# A nanobody against a transcriptional antiterminator, side chain by side chain

A tryptophan on a short helix, beside a strand with backbone available for pairing, marked the site explored here. The target was a transcriptional antiterminator from Gammaproteobacteria, and the binder was a 122-residue nanobody. All structures and outcomes below were computed predictions, plausible but untested by experiment.

Target sequence: MMPVQPLSCDLHDYIEIACLYSYALKLTLTDSTVINAVAIDTKTSNKQEFIVVKDVKVESGKPEWTDNEHSLVEIPLKSLDKIEALSLNAKFGVIKF

Starting nanobody: QVQLVESGGGSVQPGESLRLSCQASGRSVSELDMAWYRQAPGKQRELVARISIVDAMAYGDSAWGRFTISRDNTRNTVYLQMTSLNVEDTAVYYCNGALRDRGSRRYQEEYWGRGTQVTVSS

Co-folded model of the target and the binder:
């Protein structure tokens, strides 16, 4: 008997949980950008879904997102490759898109 | 040669709206991380909004909730829609475009417009 986490759960539900509990996330975008940020909200615009994050920090390299570390960032879900929860006792570990 | 030309600046009263345009030539805006920066007299330049080549959008603290960046590849133009303007938004607004180095998050080239003045006063 093997516990199977349903990685096929509604992606939207996991993102809402991350926002509700303000998870710290590591986000890998489809352009290979990797950022650490705190989830704060979801948004829909022009039938496209976004995750809204704050406290964005770009991993080493030239900082394109860190001109202002207080920036809010809206990322289309279609532009995500992977989200990793960094918060202790998070309801998920890794979501691949 | 890439050129960025801003337009749409002007004088408005507090609470009003304004839309800035940045038209690019020499390269498609779809290839560039595009941004709006601003600089008020006596202050350092600050990021207002950025849109990456994958449409991730970053907003500076002063812009969040009031300003929206968007990209129109058909017109090769990036916009900044500004609403609920206040006197602290008075500044020269600059369009910026940056070409990423291949396989890297580093910029290979960076381009700047000459700026457009926005003045908010009663």
């Amino acid at each position: 008997m093997m516990p199977v986490q349903p990685l096929s759960c509604d992606l939207h539900d996991y993102i809402e949980i991350a926002c509700l509990y303000s998870y710290a996330l590591k986000l890998t975008l489809t352009d290979s950008t990797v950022i650490n940020a705190v989830a704060i909200d979801t948004k829909t615009s022009n039938k496209q879904e976004f995750i809204v994050v704050k406290d964005v920090k770009v991993e080493s390299g030239k900082p394109e997102w860190t001109d202002n570390e207080h920036s809010l960032v809206e990322i289309p879900l279609k532009s995500l490759d992977k989200i990793e929860a960094l918060s202790l006792n998070a309801k998920f570990g890794v979501i691949k898109f | 040669q890439v050129q960025l030309v801003e337009s749409g600046g002007g004088s408005v009263q507090p609470g009003e709206s304004l839309r800035l345009s940045c038209q690019a030539s020499g390269r498609s805006v779809s290839e560039l991380d595009m941004a709006w920066y601003r600089q008020a007299p006596g202050k350092q330049r600050e990021l207002v909004a950025r849109i990456s080549i994958v449409d991730a959008m970053a907003y500076g603290d002063s812009a969040w909730g009031r300003f929206t960046i968007s990209r129109d590849n058909t017109r090769n133009t990036v916009y900044l829609q500004m609403t609920s303007l206040n006197v602290e938004d008075t500044a020269v607004y600059y369009c910026n475009g940056a070409l990423r180095d291949r396989g890297s998050r580093r910029y290979q080239e960076e381009y700047w417009g000459r700026g457009t003045q926005v003045t908010v006063s009663s």

Numbering was sequential along each chain, with no antibody scheme. Initially, the binder's second antigen-binding loop, CDR2, lay against that tryptophan, target Trp65, and paired with the backbone of target Leu72 and Glu74. Each new design made substitutions in the best nanobody so far, called the working design.

## CDR2 along the target's strand

The first design combined Val54Ile, Met57Ile and Ala58Arg in CDR2 with Tyr107Val in CDR3. On the target, the valine had touched Asp31 and Ser79, the methionine Phe50 and Glu74, the alanine Trp65, and the tyrosine Lys62 and Glu64. This binder was predicted to be far weaker than the start. It could not be placed reliably, leaving the cause unclear.

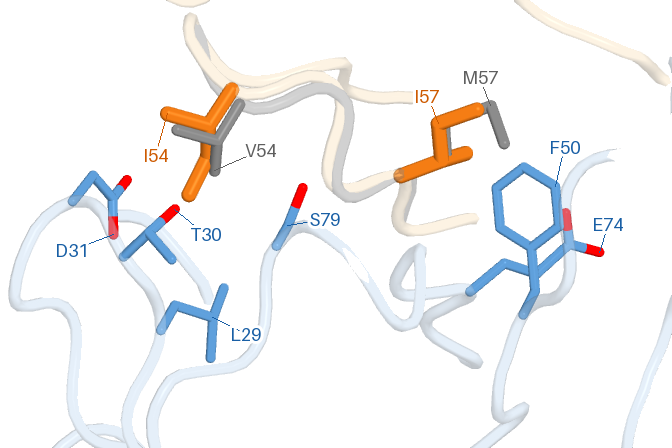
Val54Ile and Met57Ile overlaid on the earlier pose near target Asp31, Phe50, Glu74 and Ser79, with old side chains gray, new ones orange and target residues blue. In every panel, a dashed line is a polar contact in that particular model; the description keeps to bonds found in a majority of the models.

Val54Ile alone enlarged the residue resting on target Asp31 and Ser79. The modelled interface became stronger, making this the working design. Isoleucine kept those contacts, including a backbone hydrogen bond to Ser79, and reached target Leu29. Its extra carbon probably filled hydrophobic space, outweighing binder Tyr107's lost contact with target Lys62.

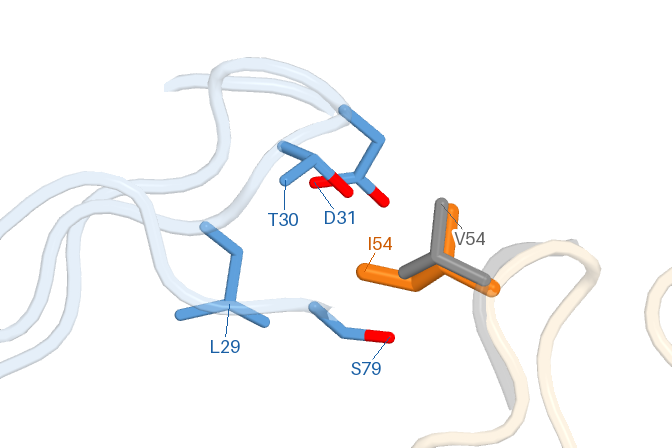
Val54Ile beside target Leu29, Asp31 and Ser79.

Ile54Lys and Met57Arg replaced two packing residues, while Tyr59His and Arg105Lys changed residues hydrogen-bonded to target Ser71 and Leu72, and to target Gly61, respectively. Predicted affinity fell sharply, and no dependable binding mode emerged. Burying charges against target Leu29 and Phe50 may have been costly, though no substitution was isolated.

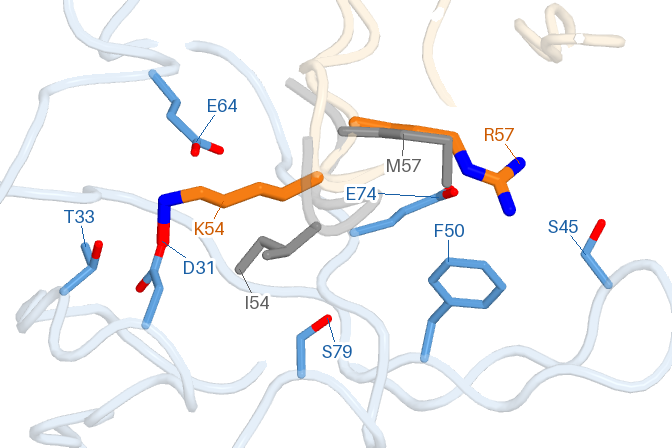
Met57Arg and Ile54Lys with target Asp31, Phe50, Glu74 and Ser79.

Next came Asp55Gly, Met57Leu, Arg105Gly and Arg106Glu. Binder Asp55 had grazed the target around Pro76 and Lys78, and binder Arg106 had brushed target Glu64. The affinity prediction went down. Leucine preserved methionine's contacts, but the glutamate found no steady partner, and binder Arg100 lost its salt bridge to target Asp31. Weakened polar contacts were a possible cause.

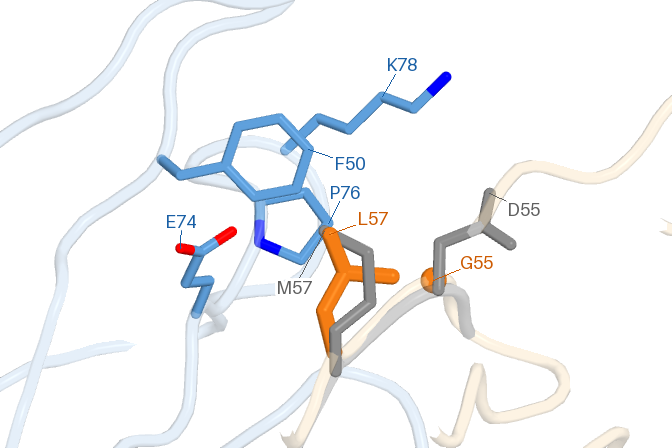
Met57Leu and Asp55Gly near target Phe50, Glu74, Pro76 and Lys78.

## The edge of CDR3

Ser104Thr added a methyl group to a residue that only skimmed target Lys62. The variant was predicted to lose a great deal of affinity. Threonine made no lasting contact, and although binder Arg105 gained a hydrogen bond to target Thr33, binder Arg100 left target Asp31 and Lys62. The branched side chain may have shifted this version of the loop.

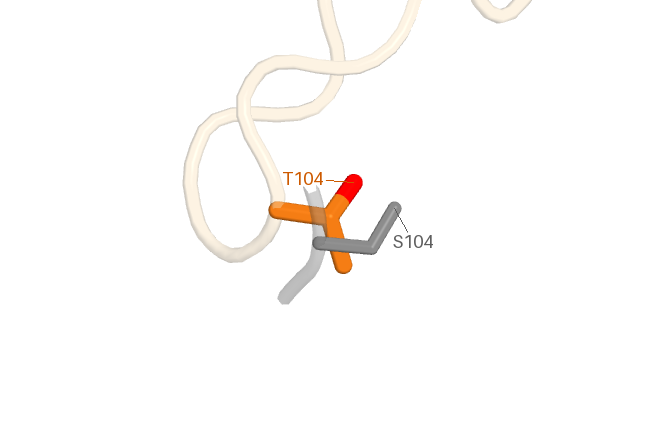
Ser104Thr, with no target residue close enough to draw.

Met57Leu and Tyr59Phe altered the strand-pairing residues, while Arg105Asn replaced the arginine bonded to target Gly61. Predicted binding was comparable to the working design, which stayed. The backbone pairing survived, and target Glu74 traded its packing with binder position 57 for contact with the phenylalanine and a hydrogen bond from binder Trp64. Asparagine made only light contacts, so gains and losses perhaps cancelled.

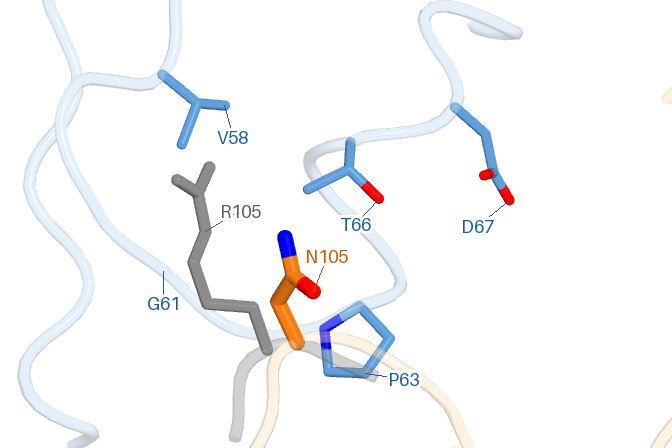
Arg105Asn near target Gly61 and Pro63.

## Around the target's tryptophan

Arg50Lys, Ser52Arg and Ile54Ala all lay in CDR2. The original arginine had leaned on target Trp65 and formed a salt bridge with target Glu69, the serine had grazed the same tryptophan, and the isoleucine had reached target Leu29. The computed interface became far weaker, with no credible placement. Crowding near the tryptophan and lost hydrophobic packing were both plausible causes.

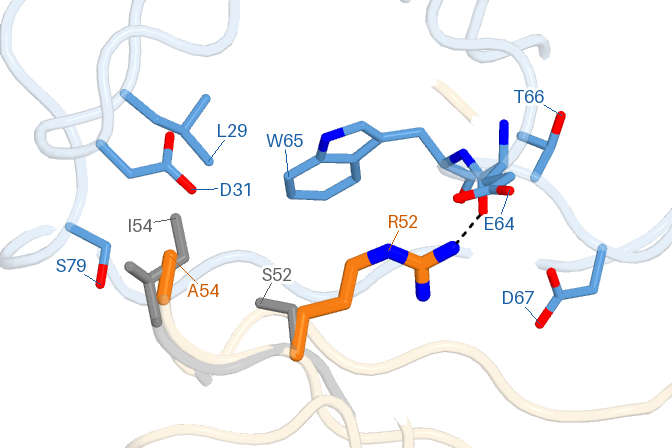
Ile54Ala and Ser52Arg with target Leu29, Asp31, Trp65 and Ser79.

Asp33Asn changed a CDR1 residue with no steady partner, while Arg105Gly and Tyr107Pro replaced side chains contacting target Gly61 and Glu64. Expected affinity dropped steeply. Asparagine and glycine only brushed the target, proline made no stable contact, and binder Arg100 again lost its bridge to target Asp31. CDR3 had probably lost both packing and shape.

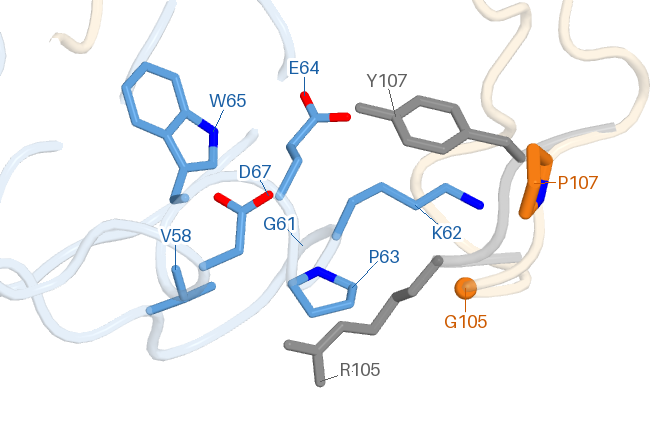
Arg105Gly and Tyr107Pro near target Gly61, Lys62 and Glu64.

Ser52Phe and Ala56Asp changed small residues facing target Trp65, and Arg105Leu replaced the partner of target Gly61. The affinity prediction went far down, without a trustworthy complex. A bulky ring or a buried carboxylate may have fitted poorly beside the tryptophan.

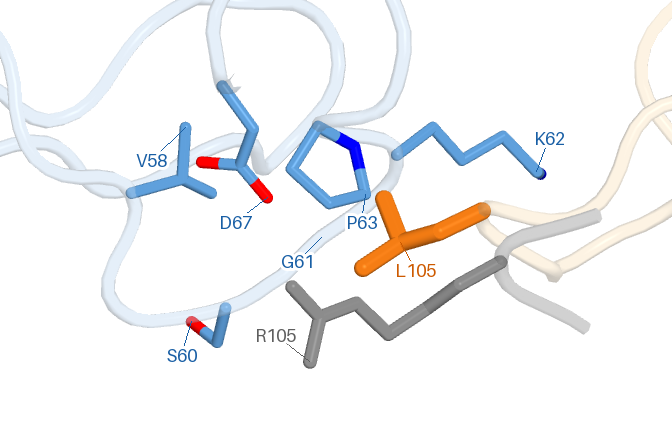
Arg105Leu overlaid on the earlier pose near target Gly61, Lys62 and Pro63.

Ala58Leu enlarged a side chain in light contact with target Trp65, Leu72 and Val73. This variant lost predicted affinity. Leucine nevertheless settled against target Trp65, Asn68 and Val73, so the contacts did not explain the loss.

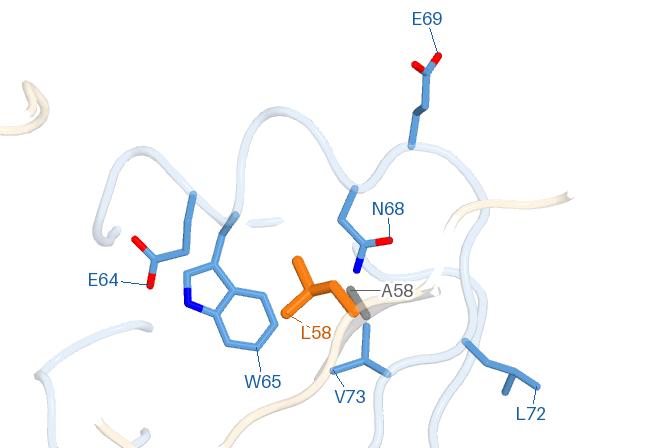
Ala58Leu among target Trp65, Asn68 and Val73.

Arg50Tyr, Arg100Lys and Arg105Lys replaced arginines whose polar partners on the target were Glu69, Asp31 and Gly61, respectively. The binder was modelled as weaker than the working design. Tyrosine lay against target Glu64 and Trp65, and binder Lys105 against target Pro63, but binder Lys100 sat near the similarly charged target Lys62. Lost salt bridges and repulsion may have outweighed the new packing.

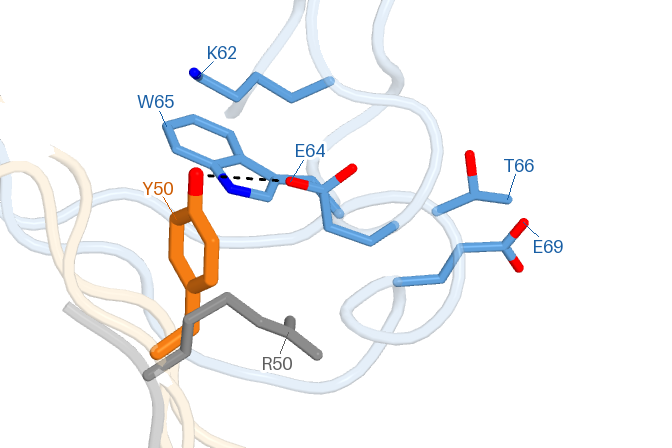
Arg50Tyr with target Glu64, Trp65 and Glu69.

Ala56Val, Met57Leu and Ala58Leu were combined with Arg105Gly. The alanines had faced target Trp65, the methionine target Phe50 and Glu74, and the arginine target Gly61. The predicted interface strengthened, and all four substitutions entered the working design.

Binder Val56 and Leu58 both pressed on target Trp65, reaching target Ile75 and Val73 respectively. Binder Leu57 kept methionine's contacts, and binder Tyr59 gained packing with target Glu74. The fuller hydrophobic surface probably compensated for the lost bonds to target Gly61 and Asp31. Since Ala58Leu alone had hurt, it either depended on the other substitutions or was offset by them.

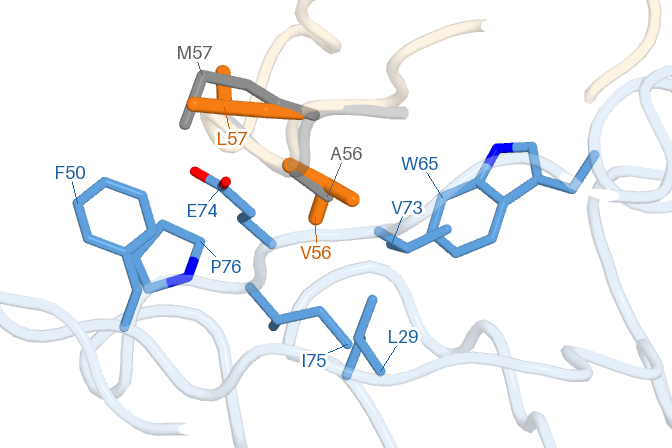
Met57Leu and Ala56Val with target Phe50, Trp65, Glu74 and Ile75.

Arg50Trp, Ile54Asn and Leu58Asp followed. By now the arginine only grazed target Asn68, whereas the isoleucine sat against target Leu29 and the leucine against target Trp65 and Val73. Computed affinity fell heavily, and no reliable arrangement was found. Polar groups were probably ill suited to those hydrophobic patches, although the new tryptophan's bulk could also have mattered.

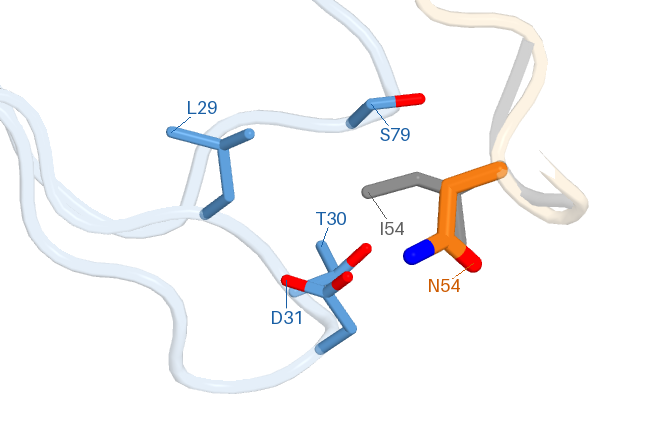
Ile54Asn overlaid on the earlier pose beside target Leu29, Asp31 and Ser79.

## CDR3 and CDR2 around the target's helix

Arg50Met, Ala98Asn and Arg100Ser came together. Binder Arg50 had only its glancing contact, and binder Ala98 had no steady one. Binder Arg100 now formed a salt bridge with target Glu64 but also pressed against the positive target Lys62. The affinity prediction went up, and this became the working design.

Methionine and binder Ser52 packed against target Trp65, while the new serine grazed target Lys62 and asparagine found no partner. Binder Asp33 exchanged a repulsion with target Glu64 for a salt bridge to target Lys62, and binder Asp61 met target His70. Better charge pairing and coverage of the tryptophan may both have helped.

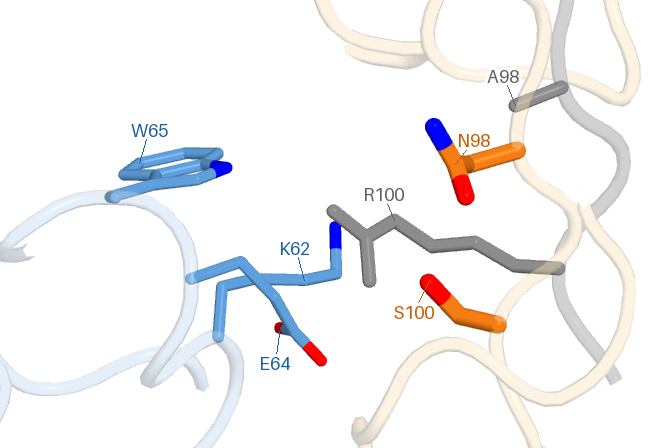
Arg100Ser and Ala98Asn near target Lys62, Glu64 and Trp65.

Ser104Thr returned, with the serine now brushing target Gly61. The variant kept about the same predicted affinity and was not adopted. Threonine made the same faint contact. Its earlier penalty may have depended on disturbing binder Arg100, which had since been replaced.

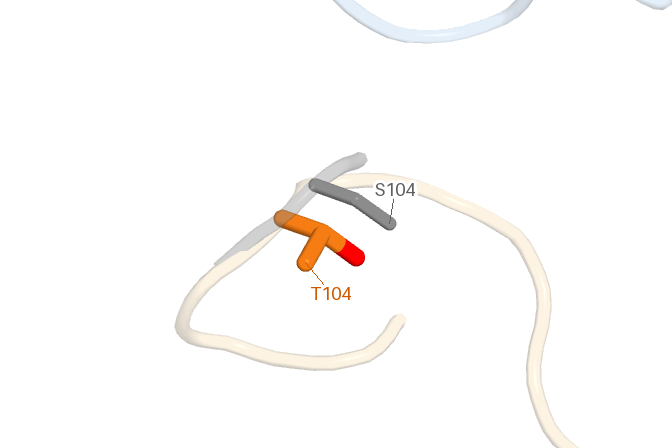
Ser104Thr, with no target residue near enough to appear.

Gln108Leu changed a CDR3 residue with no persistent target contact. Predicted binding was comparable, and the working design stood. Leucine also stayed clear of the target, which likely explained the indifference.

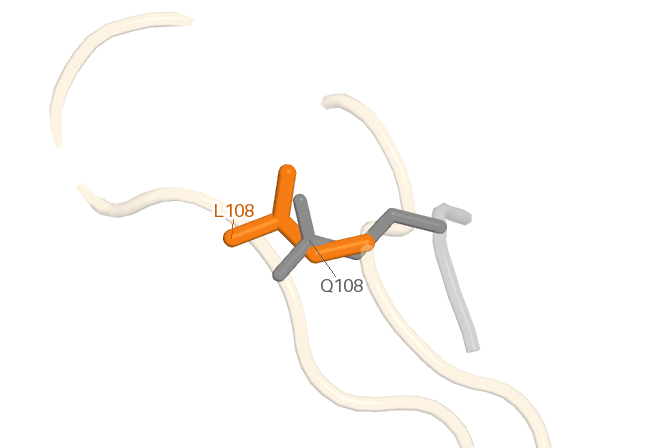
Gln108Leu, with no target residue within drawing range.

Ser52Asp, Leu57Phe, Tyr59Phe and Ser100Trp replaced residues touching target Trp65, Phe50, Glu74 and, lightly, Lys62, respectively. The modelled interface became far weaker, with no convincing fit. Because Tyr59Phe had been tolerated in another combination, the charge beside target Trp65 or the added aromatic bulk seemed likelier causes.

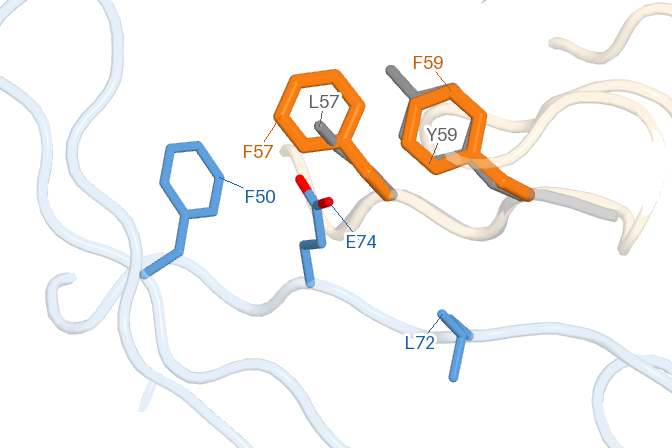
Leu57Phe and Tyr59Phe overlaid on the earlier pose with target Phe50, Leu72 and Glu74.

## The whole interface

The best design carried Arg50Met, Val54Ile, Ala56Val, Met57Leu, Ala58Leu, Ala98Asn, Arg100Ser and Arg105Gly. It was predicted to bind far better than the start, with a confidently modelled interface.

Final nanobody: QVQLVESGGGSVQPGESLRLSCQASGRSVSELDMAWYRQAPGKQRELVAMISIIDVLLYGDSAWGRFTISRDNTRNTVYLQMTSLNVEDTAVYYCNGNLSDRGSGRYQEEYWGRGTQVTVSS

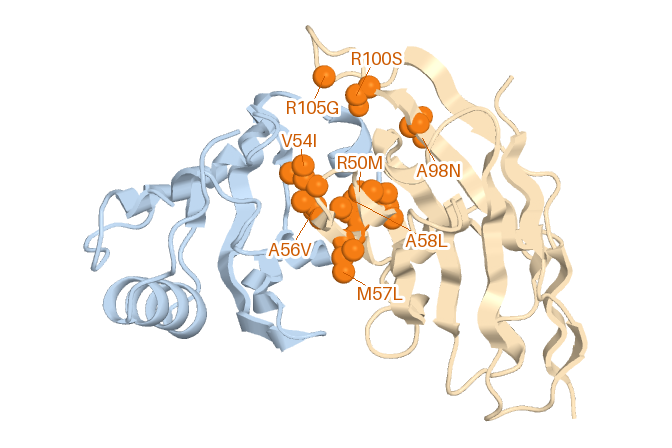
The final complex, with the target pale blue, the binder pale orange and side chains that differ from the start as orange spheres.

The predictions favored a largely aliphatic CDR2, aligned by backbone hydrogen bonds from binder positions 57 and 59 to target Glu74 and Leu72. Binder Ile54, reaching target Leu29, was the only gain traced to a single substitution. In combination, binder Met50, Ser52, Val56 and Leu58 suited target Trp65, and binder Leu57 suited target Phe50.

Around that core, the predictions favored complementary charges, with binder Asp33 and Asp55 meeting target Lys62 and Lys78, alongside a small neutral residue at binder position 100 and binder Tyr107 against the helix. The main thing to avoid appeared to be charge at binder positions 52, 54 and 56 to 58. Every design that introduced it was predicted to bind far worse, although each carried several substitutions.